Designing a minibinder against TusB

How can a small protein cover exposed aliphatic and aromatic side chains while also accommodating the charged groups and backbone around them? That is the problem posed by this site on TusB, a sulfurtransferase complex subunit from Saccharospirillum. All structures and outcomes here are computed, with binding inferred from models of the complex and never measured.

The target sequence is: MAFLTLTQPPTPRQLALFHVWLTSEDRLLLREDARVMIWQPNPTEAQGYIRESDAQALGGERHPDWALINDADWVEMTQQQHPVVTW

The starting binder, 93 residues long, is: SKSRREKRREAIRKRLEKALAELKARYGKDPEVKKALAKLPEVMEEAFEALFPKGEEGEKQFERLLKLFEELPSESPEYMEDLIRLIKQLLNQ

The binder initially meets the target mainly through its third and fourth helices. These face a target helix bearing Arg13, Leu17, Val20 and Trp21, and the stretch from Pro83 to Trp87, which ends in a strand. Each variant is built from the best design so far, called the incumbent, and compared with it.

1. Are Glu75Lys, Ser76Glu, Leu86Asp and Leu90Ile together likely to strengthen binding? No, they probably weaken it greatly. The variant cannot be placed reliably on the target, so only the old contacts offer clues. The binder's Leu86 rests against the target's Trp21, Val85 and Trp87, where a carboxylate would be costly to bury. That makes Leu86Asp a suspect, though the four substitutions cannot be separated.

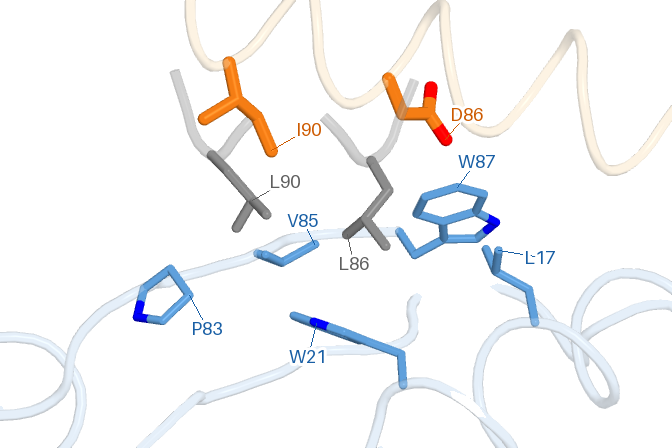
Leu86Asp and Leu90Ile, overlaid on the earlier design's pose near target Trp21, Pro83, Val85 and Trp87, with old side chains gray, new ones orange and target residues blue. The close-ups each come from a single predicted structure, whose polar contacts are dashed; the text counts only contacts that most of the models share.

2. Does Arg85Glu help, hurt or make no difference? It is predicted to hurt. Either side chain on the binder's fourth helix lies against the target's Trp87, but binder Asp82 loses contact with target Gln14. Arginine's flat, positive end may suit an indole ring better than a carboxylate does.

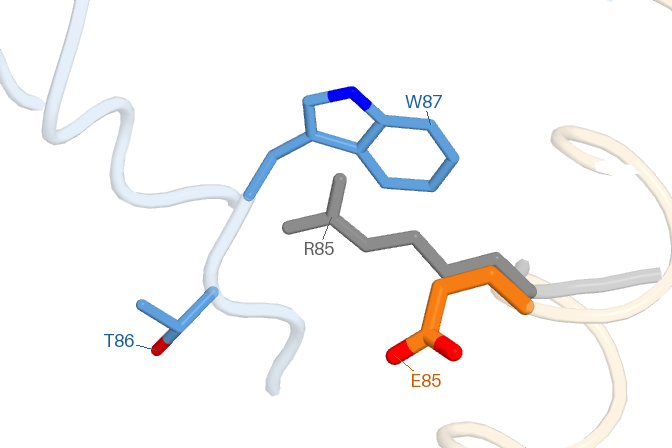
Arg85Glu beside target Thr86 and Trp87.

3. Does the Ser74Phe variant retain, exceed or fall short of the incumbent's binding? It exceeds it in the prediction, and Phe74 is carried forward. Neither side chain at this loop position touches the target consistently. Binder Leu72 gains contact with target Leu17, while binder Ser76, Tyr79 and Gln93 stop resting against target Arg13, Leu17 and Val84, respectively. Phenylalanine may reposition the loop, but the contacts do not clearly explain the gain.

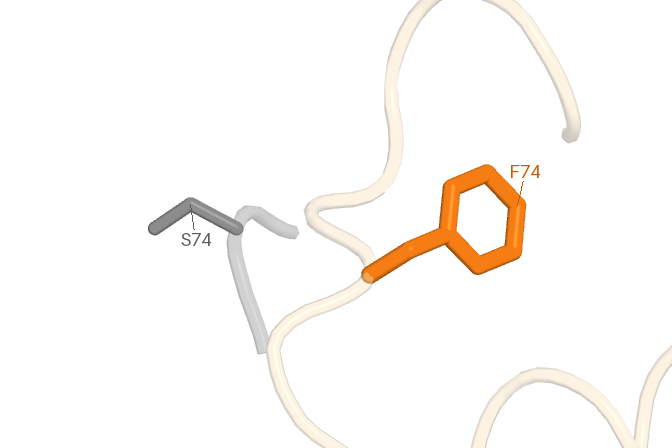
Ser74Phe, with the earlier binder overlaid on the variant's pose and no target residue near enough to draw.

4. Is Gln61Asp likely to strengthen binding? No, it is probably neutral, and Gln61 stays. On the third helix, glutamine only grazes the target's Pro83, whereas aspartate hydrogen-bonds to target His82, which binder Glu57 and Gln93 also now reach. An exposed hydrogen bond may gain little because it replaces bonds to water.

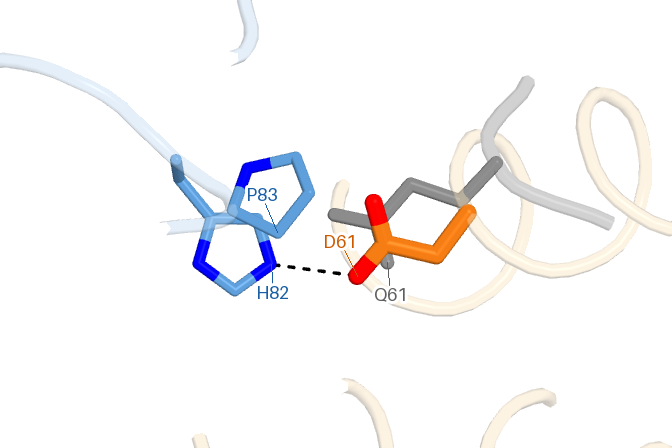
Gln61Asp beside target His82 and Pro83.

5. Is Glu57Gln helpful, harmful or neutral? It is predicted to be neutral and is not adopted. This third-helix position has no lasting target contact with or without its charge. A salt bridge appears elsewhere, between binder Asp82 and target Arg13, without evident benefit.

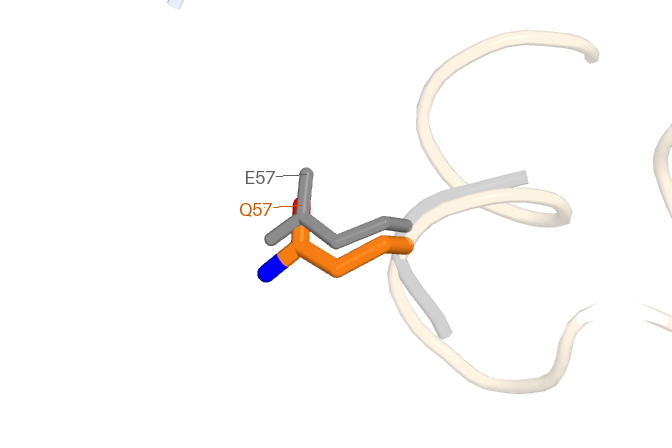
Glu57Gln, with no target residue near enough to draw.

6. Does Leu68Glu match, surpass or fall short of the incumbent? Its modelled binding falls far short. Leucine on the third helix covers the target's Leu17, Val20 and Trp21. Glutamate keeps the aliphatic partners but loses Trp21, and binder Leu72 slips off Leu17. Contacts gained elsewhere, including binder Tyr79 with Leu17, do not compensate. The likely cost is a charge drawn out of water onto a nonpolar patch.

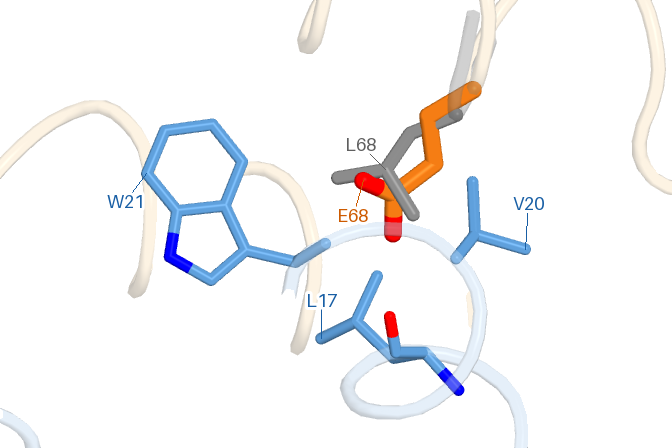
Leu68Glu beside target Leu17, Val20 and Trp21.

7. Should Leu72Lys, Ser76Ala, Leu83Val and Leu86Asp together strengthen binding? No, they are predicted to weaken it severely, and no dependable binding arrangement emerges. In the incumbent, Leu72 meets target Leu17, Leu83 brushes it, and Ser76 hydrogen-bonds to target Arg13. The variant removes that hydroxyl and puts charges at two hydrophobic contacts. Leu86Asp is again plausible as a cause, but is not isolated.

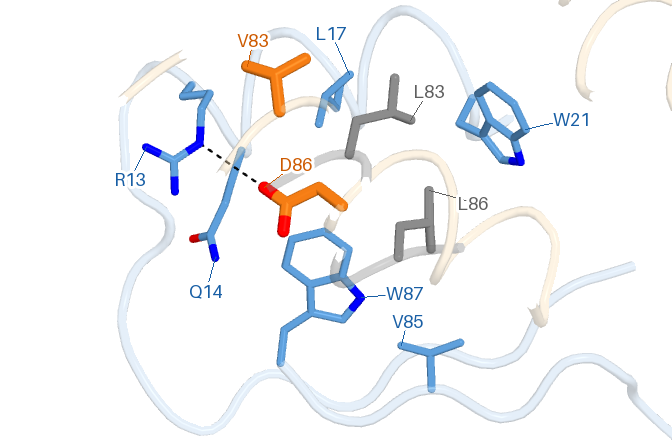
Leu86Asp and Leu83Val near target Leu17, Trp21, Val85 and Trp87.

8. Does Leu68Val help, hurt or change nothing? It helps greatly in the prediction, and Val68 joins the incumbent. Valine gives up the target's Leu17 but keeps Val20 and Trp21, while binder Leu72 gains target Ala16. A shorter side chain that remains nonpolar may let the helix and following loop settle more snugly against the target.

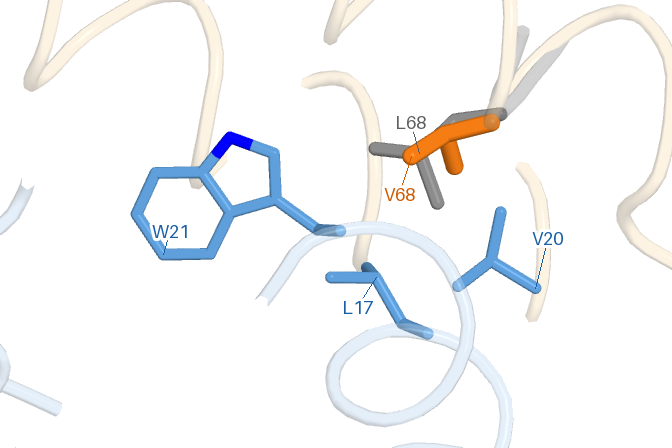
Leu68Val beside target Leu17, Val20 and Trp21.

9. Does a variant with Lys67Arg, Val68Ala, Leu86Val and Gln89Arg retain, exceed or fall short of the incumbent's binding? It is predicted to fall far short, with its position on the target left uncertain. Binder Val68 and Leu86 both meet target Trp21, and shrinking them may leave gaps. The other substitutions alter Lys67, which lies on target Val20, and Gln89, which hydrogen-bonds to the backbone of target Thr86. Any of these could contribute.

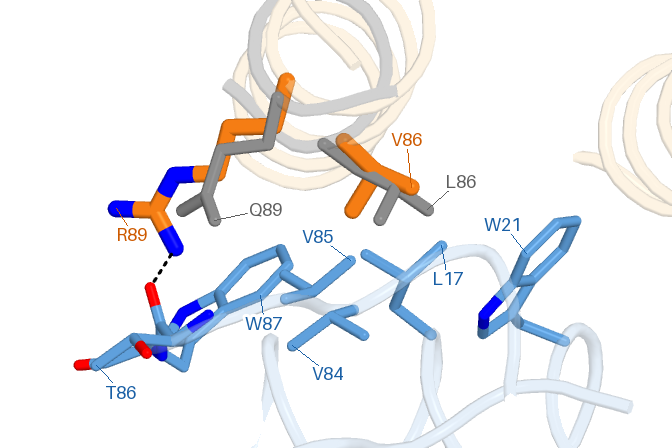
Leu86Val and Gln89Arg near target Trp21, Val85, Thr86 and Trp87.

10. Are Val68Thr, Leu72Ala, Glu78Asp and Leu90Ala likely to strengthen binding? No, they probably weaken it greatly. Binder positions 64, 68 and 90 all stop resting on target Trp21, and Ala72 loses leucine's contacts with target Ala16 and Leu17. Binder Asp78 gains a salt bridge to target Arg13 and Tyr79 moves onto Ala16 and Leu17, but these apparently cannot offset the combined loss of nonpolar cover.

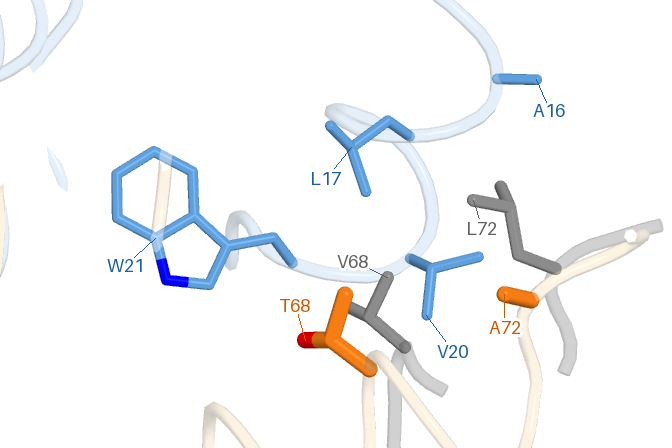
Val68Thr and Leu72Ala near target Ala16, Leu17, Val20 and Trp21.

11. On the present incumbent, is Glu57Gln helpful, harmful or neutral? It is again predicted to be neutral, and Glu57 stays. Glutamate now skims the target's Met1 and Pro83, while glutamine holds neither. Such marginal contacts seem dispensable.

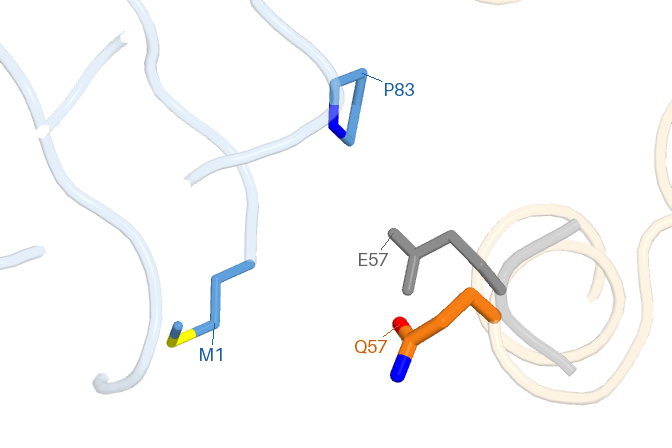
Glu57Gln near target Met1 and Pro83.

12. Does Leu83Phe retain, exceed or fall short of the incumbent's binding? It retains it in the model and is not adopted. Both side chains on the binder's fourth helix only brush the target's Leu17. Binder Val68 and Leu86 gain contact with Leu17, and Asp82 with target Gln14, to no net effect. A larger hydrophobic residue appears to be tolerated here.

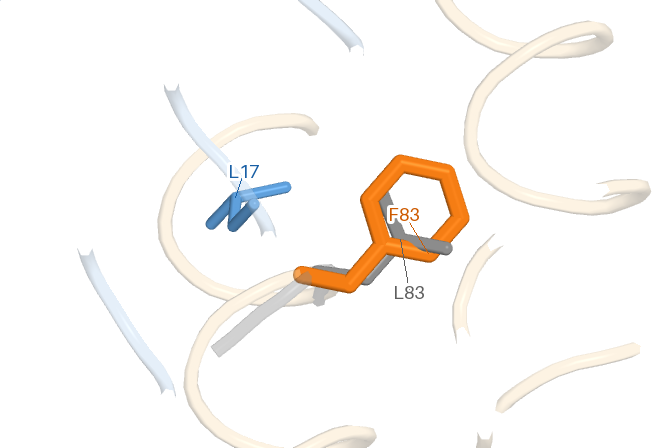
Leu83Phe beside target Leu17.

13. Is Leu83Asn likely to strengthen binding? No, it probably weakens it greatly. Asparagine grazes the target's Leu17 just as leucine does, so the contacts do not explain the drop. Since leucine and phenylalanine both serve, this position may need a hydrophobic side chain to support the binder's own fold.

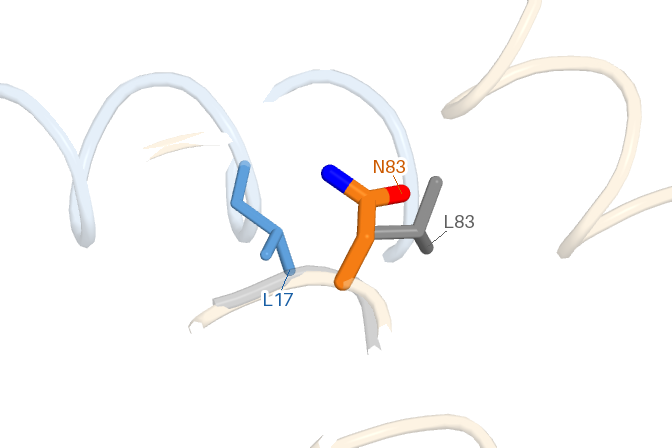
Leu83Asn beside target Leu17.

14. Does Asp82Thr help, hurt or make no difference? It makes little predicted difference, and Asp82 stays. Threonine on the fourth helix gives up the salt bridge to target Arg13, keeps Trp87, and adds Gln14 and Leu17. Binder Ser76 picks up a hydrogen bond to Arg13, while Leu72 loses target Ala16. These exchanges seem to balance, suggesting that the salt bridge is replaceable.

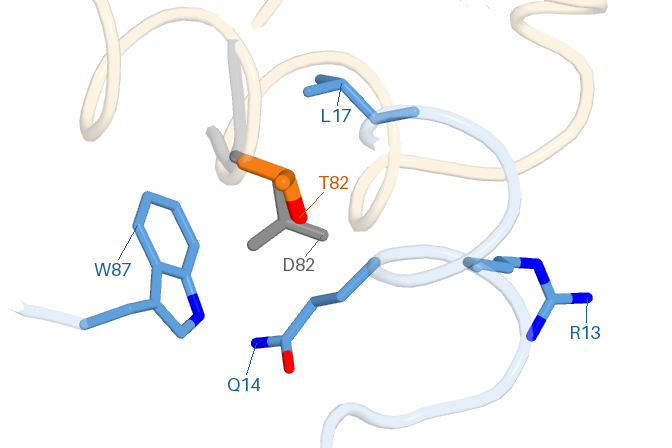
Asp82Thr among target Arg13, Gln14, Leu17 and Trp87.

15. Do Glu57Met, Glu71Val, Leu72Val and Glu78Asp together match, surpass or fall short of the incumbent? Their predicted binding falls short. Binder Met57 has no stable target contact, Val71 keeps target Val20, and Asp78 forms a salt bridge with target Arg13. Val72, however, no longer reaches target Ala16 or Leu17. As with alanine there, lost reach is a plausible cause, though neither shortening is tested alone.

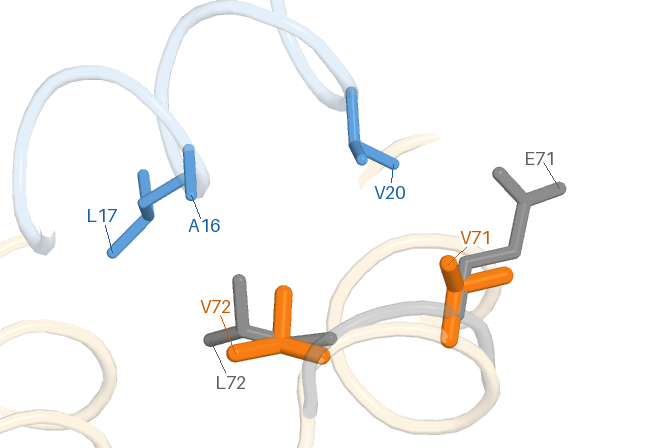
Leu72Val and Glu71Val near target Ala16, Leu17 and Val20.

16. Should Tyr79His, Arg85Asn, Leu86Ile and Leu90Met together strengthen binding? No, they are expected to weaken it sharply. Binder His79 still meets target Arg13, but Asn85 scarcely reaches Trp87, Ile86 trades Val85 for Leu17, and Met90 keeps Pro83 while losing Trp21. The fourth helix seems to fit the target's tryptophans and strand less well, with no single substitution demonstrably responsible.

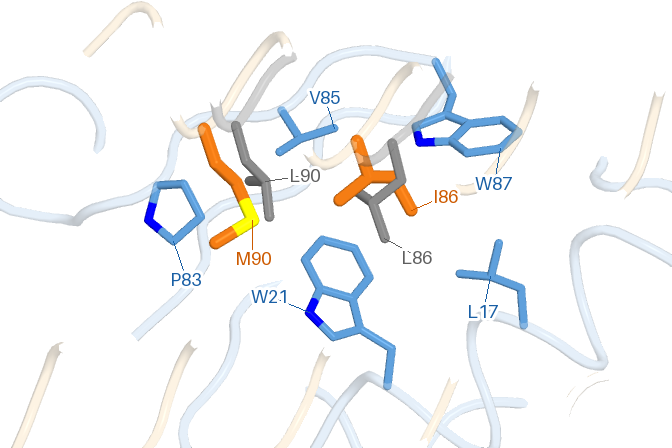
Leu86Ile and Leu90Met near target Leu17, Trp21, Pro83, Val85 and Trp87.

17. Is the combination of Ala11Arg, Val33Leu, Glu57Gln and Leu90Ile helpful, harmful or neutral? It is predicted to help, and all four are carried forward. Binder Arg11 and Leu33, on the first and second helices, make no sustained target contact, and neither does Gln57. Ile90 meets target Trp21 and Pro83 as leucine does. The contacts leave the gain unexplained, and although Glu57Gln is neutral alone, no single substitution can take the credit.

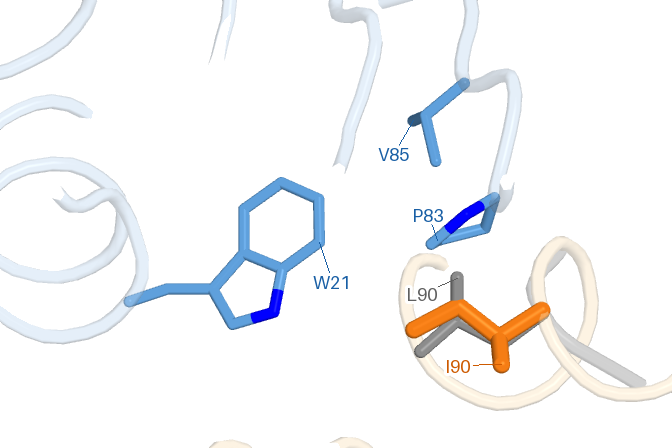
Leu90Ile beside target Trp21, Pro83 and Val85.

18. Does Leu86Ile retain, exceed or fall short of the incumbent's binding? It falls short in the prediction. Isoleucine keeps both target tryptophans but exchanges Val85 for Leu17, and binder Ile90 loses Trp21. The two side chains are isomers, so shape probably matters: branching next to the backbone may fit this hollow less well.

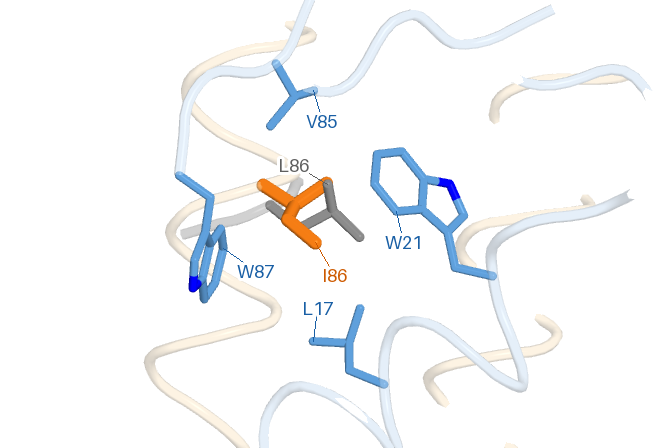
Leu86Ile among target Leu17, Trp21, Val85 and Trp87.

19. Are Lys60Asn, Arg64Met, Glu71Lys and Ile90Thr likely to strengthen binding? No, they probably weaken it. Binder Met64 lies against target Trp21 but cannot reproduce arginine's hydrogen bond to that residue's backbone or its salt bridge to target Asp26. Thr90 loses Trp21, and binder Lys67 and Leu72 lose target Val20 and Ala16, respectively. Position 60 stays out of contact and Lys71 keeps Val20, so positions 64 and 90 are the likelier causes.

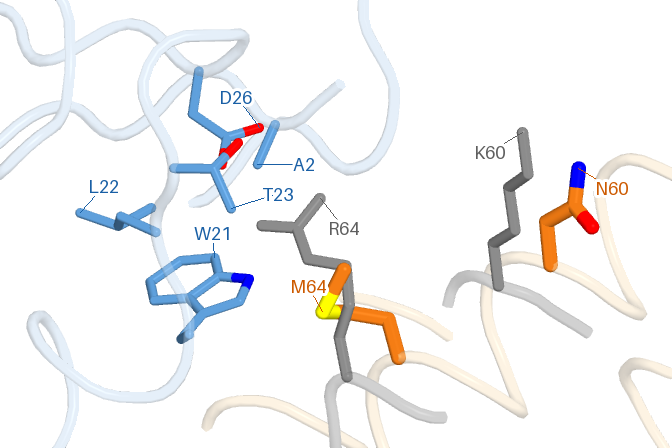
Arg64Met and Lys60Asn near target Trp21, Leu22, Thr23 and Asp26.

The best design overall is variant 17, which carries Ala11Arg, Val33Leu, Glu57Gln, Leu68Val, Ser74Phe and Leu90Ile. Its interface is modelled with confidence, and its predicted binding is far better than that of the starting binder.

Its sequence is: SKSRREKRRERIRKRLEKALAELKARYGKDPELKKALAKLPEVMEEAFEALFPKGEQGEKQFERLLKVFEELPFESPEYMEDLIRLIKQILNQ

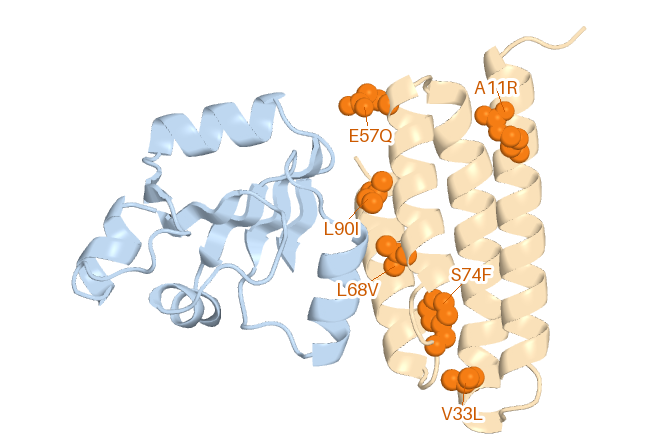
The final complex, with the target pale blue, the binder pale orange and side chains that differ from the start as orange spheres.

What, then, does this target want from a binder? The predictions favor closely fitted nonpolar side chains around its Trp21: valine at binder position 68, which also covers target Val20; leucine at 86, spanning to target Val85 and Trp87; and isoleucine or leucine at 90, beside target Pro83. Leucine at 72 appears useful for reaching target Ala16 and Leu17. Phenylalanine at 74 and a large hydrophobic residue at 83 are also favored, perhaps for shaping the binder itself.

Around that center, the models favor binder Arg85 against target Trp87. They also retain Arg64, bonded to target Asp26 and the Trp21 backbone, and Gln89 and Gln93, bonded to the backbone of the target strand, although none of these three is tested alone. Extra polar bonds to target Arg13 or His82 bring no evident gain. The predictions argue against glutamate at binder position 68 or 85, asparagine at 83 and isoleucine at 86. Less directly, they argue against placing a charge at 86 or shortening the side chains at 72, 86 and 90.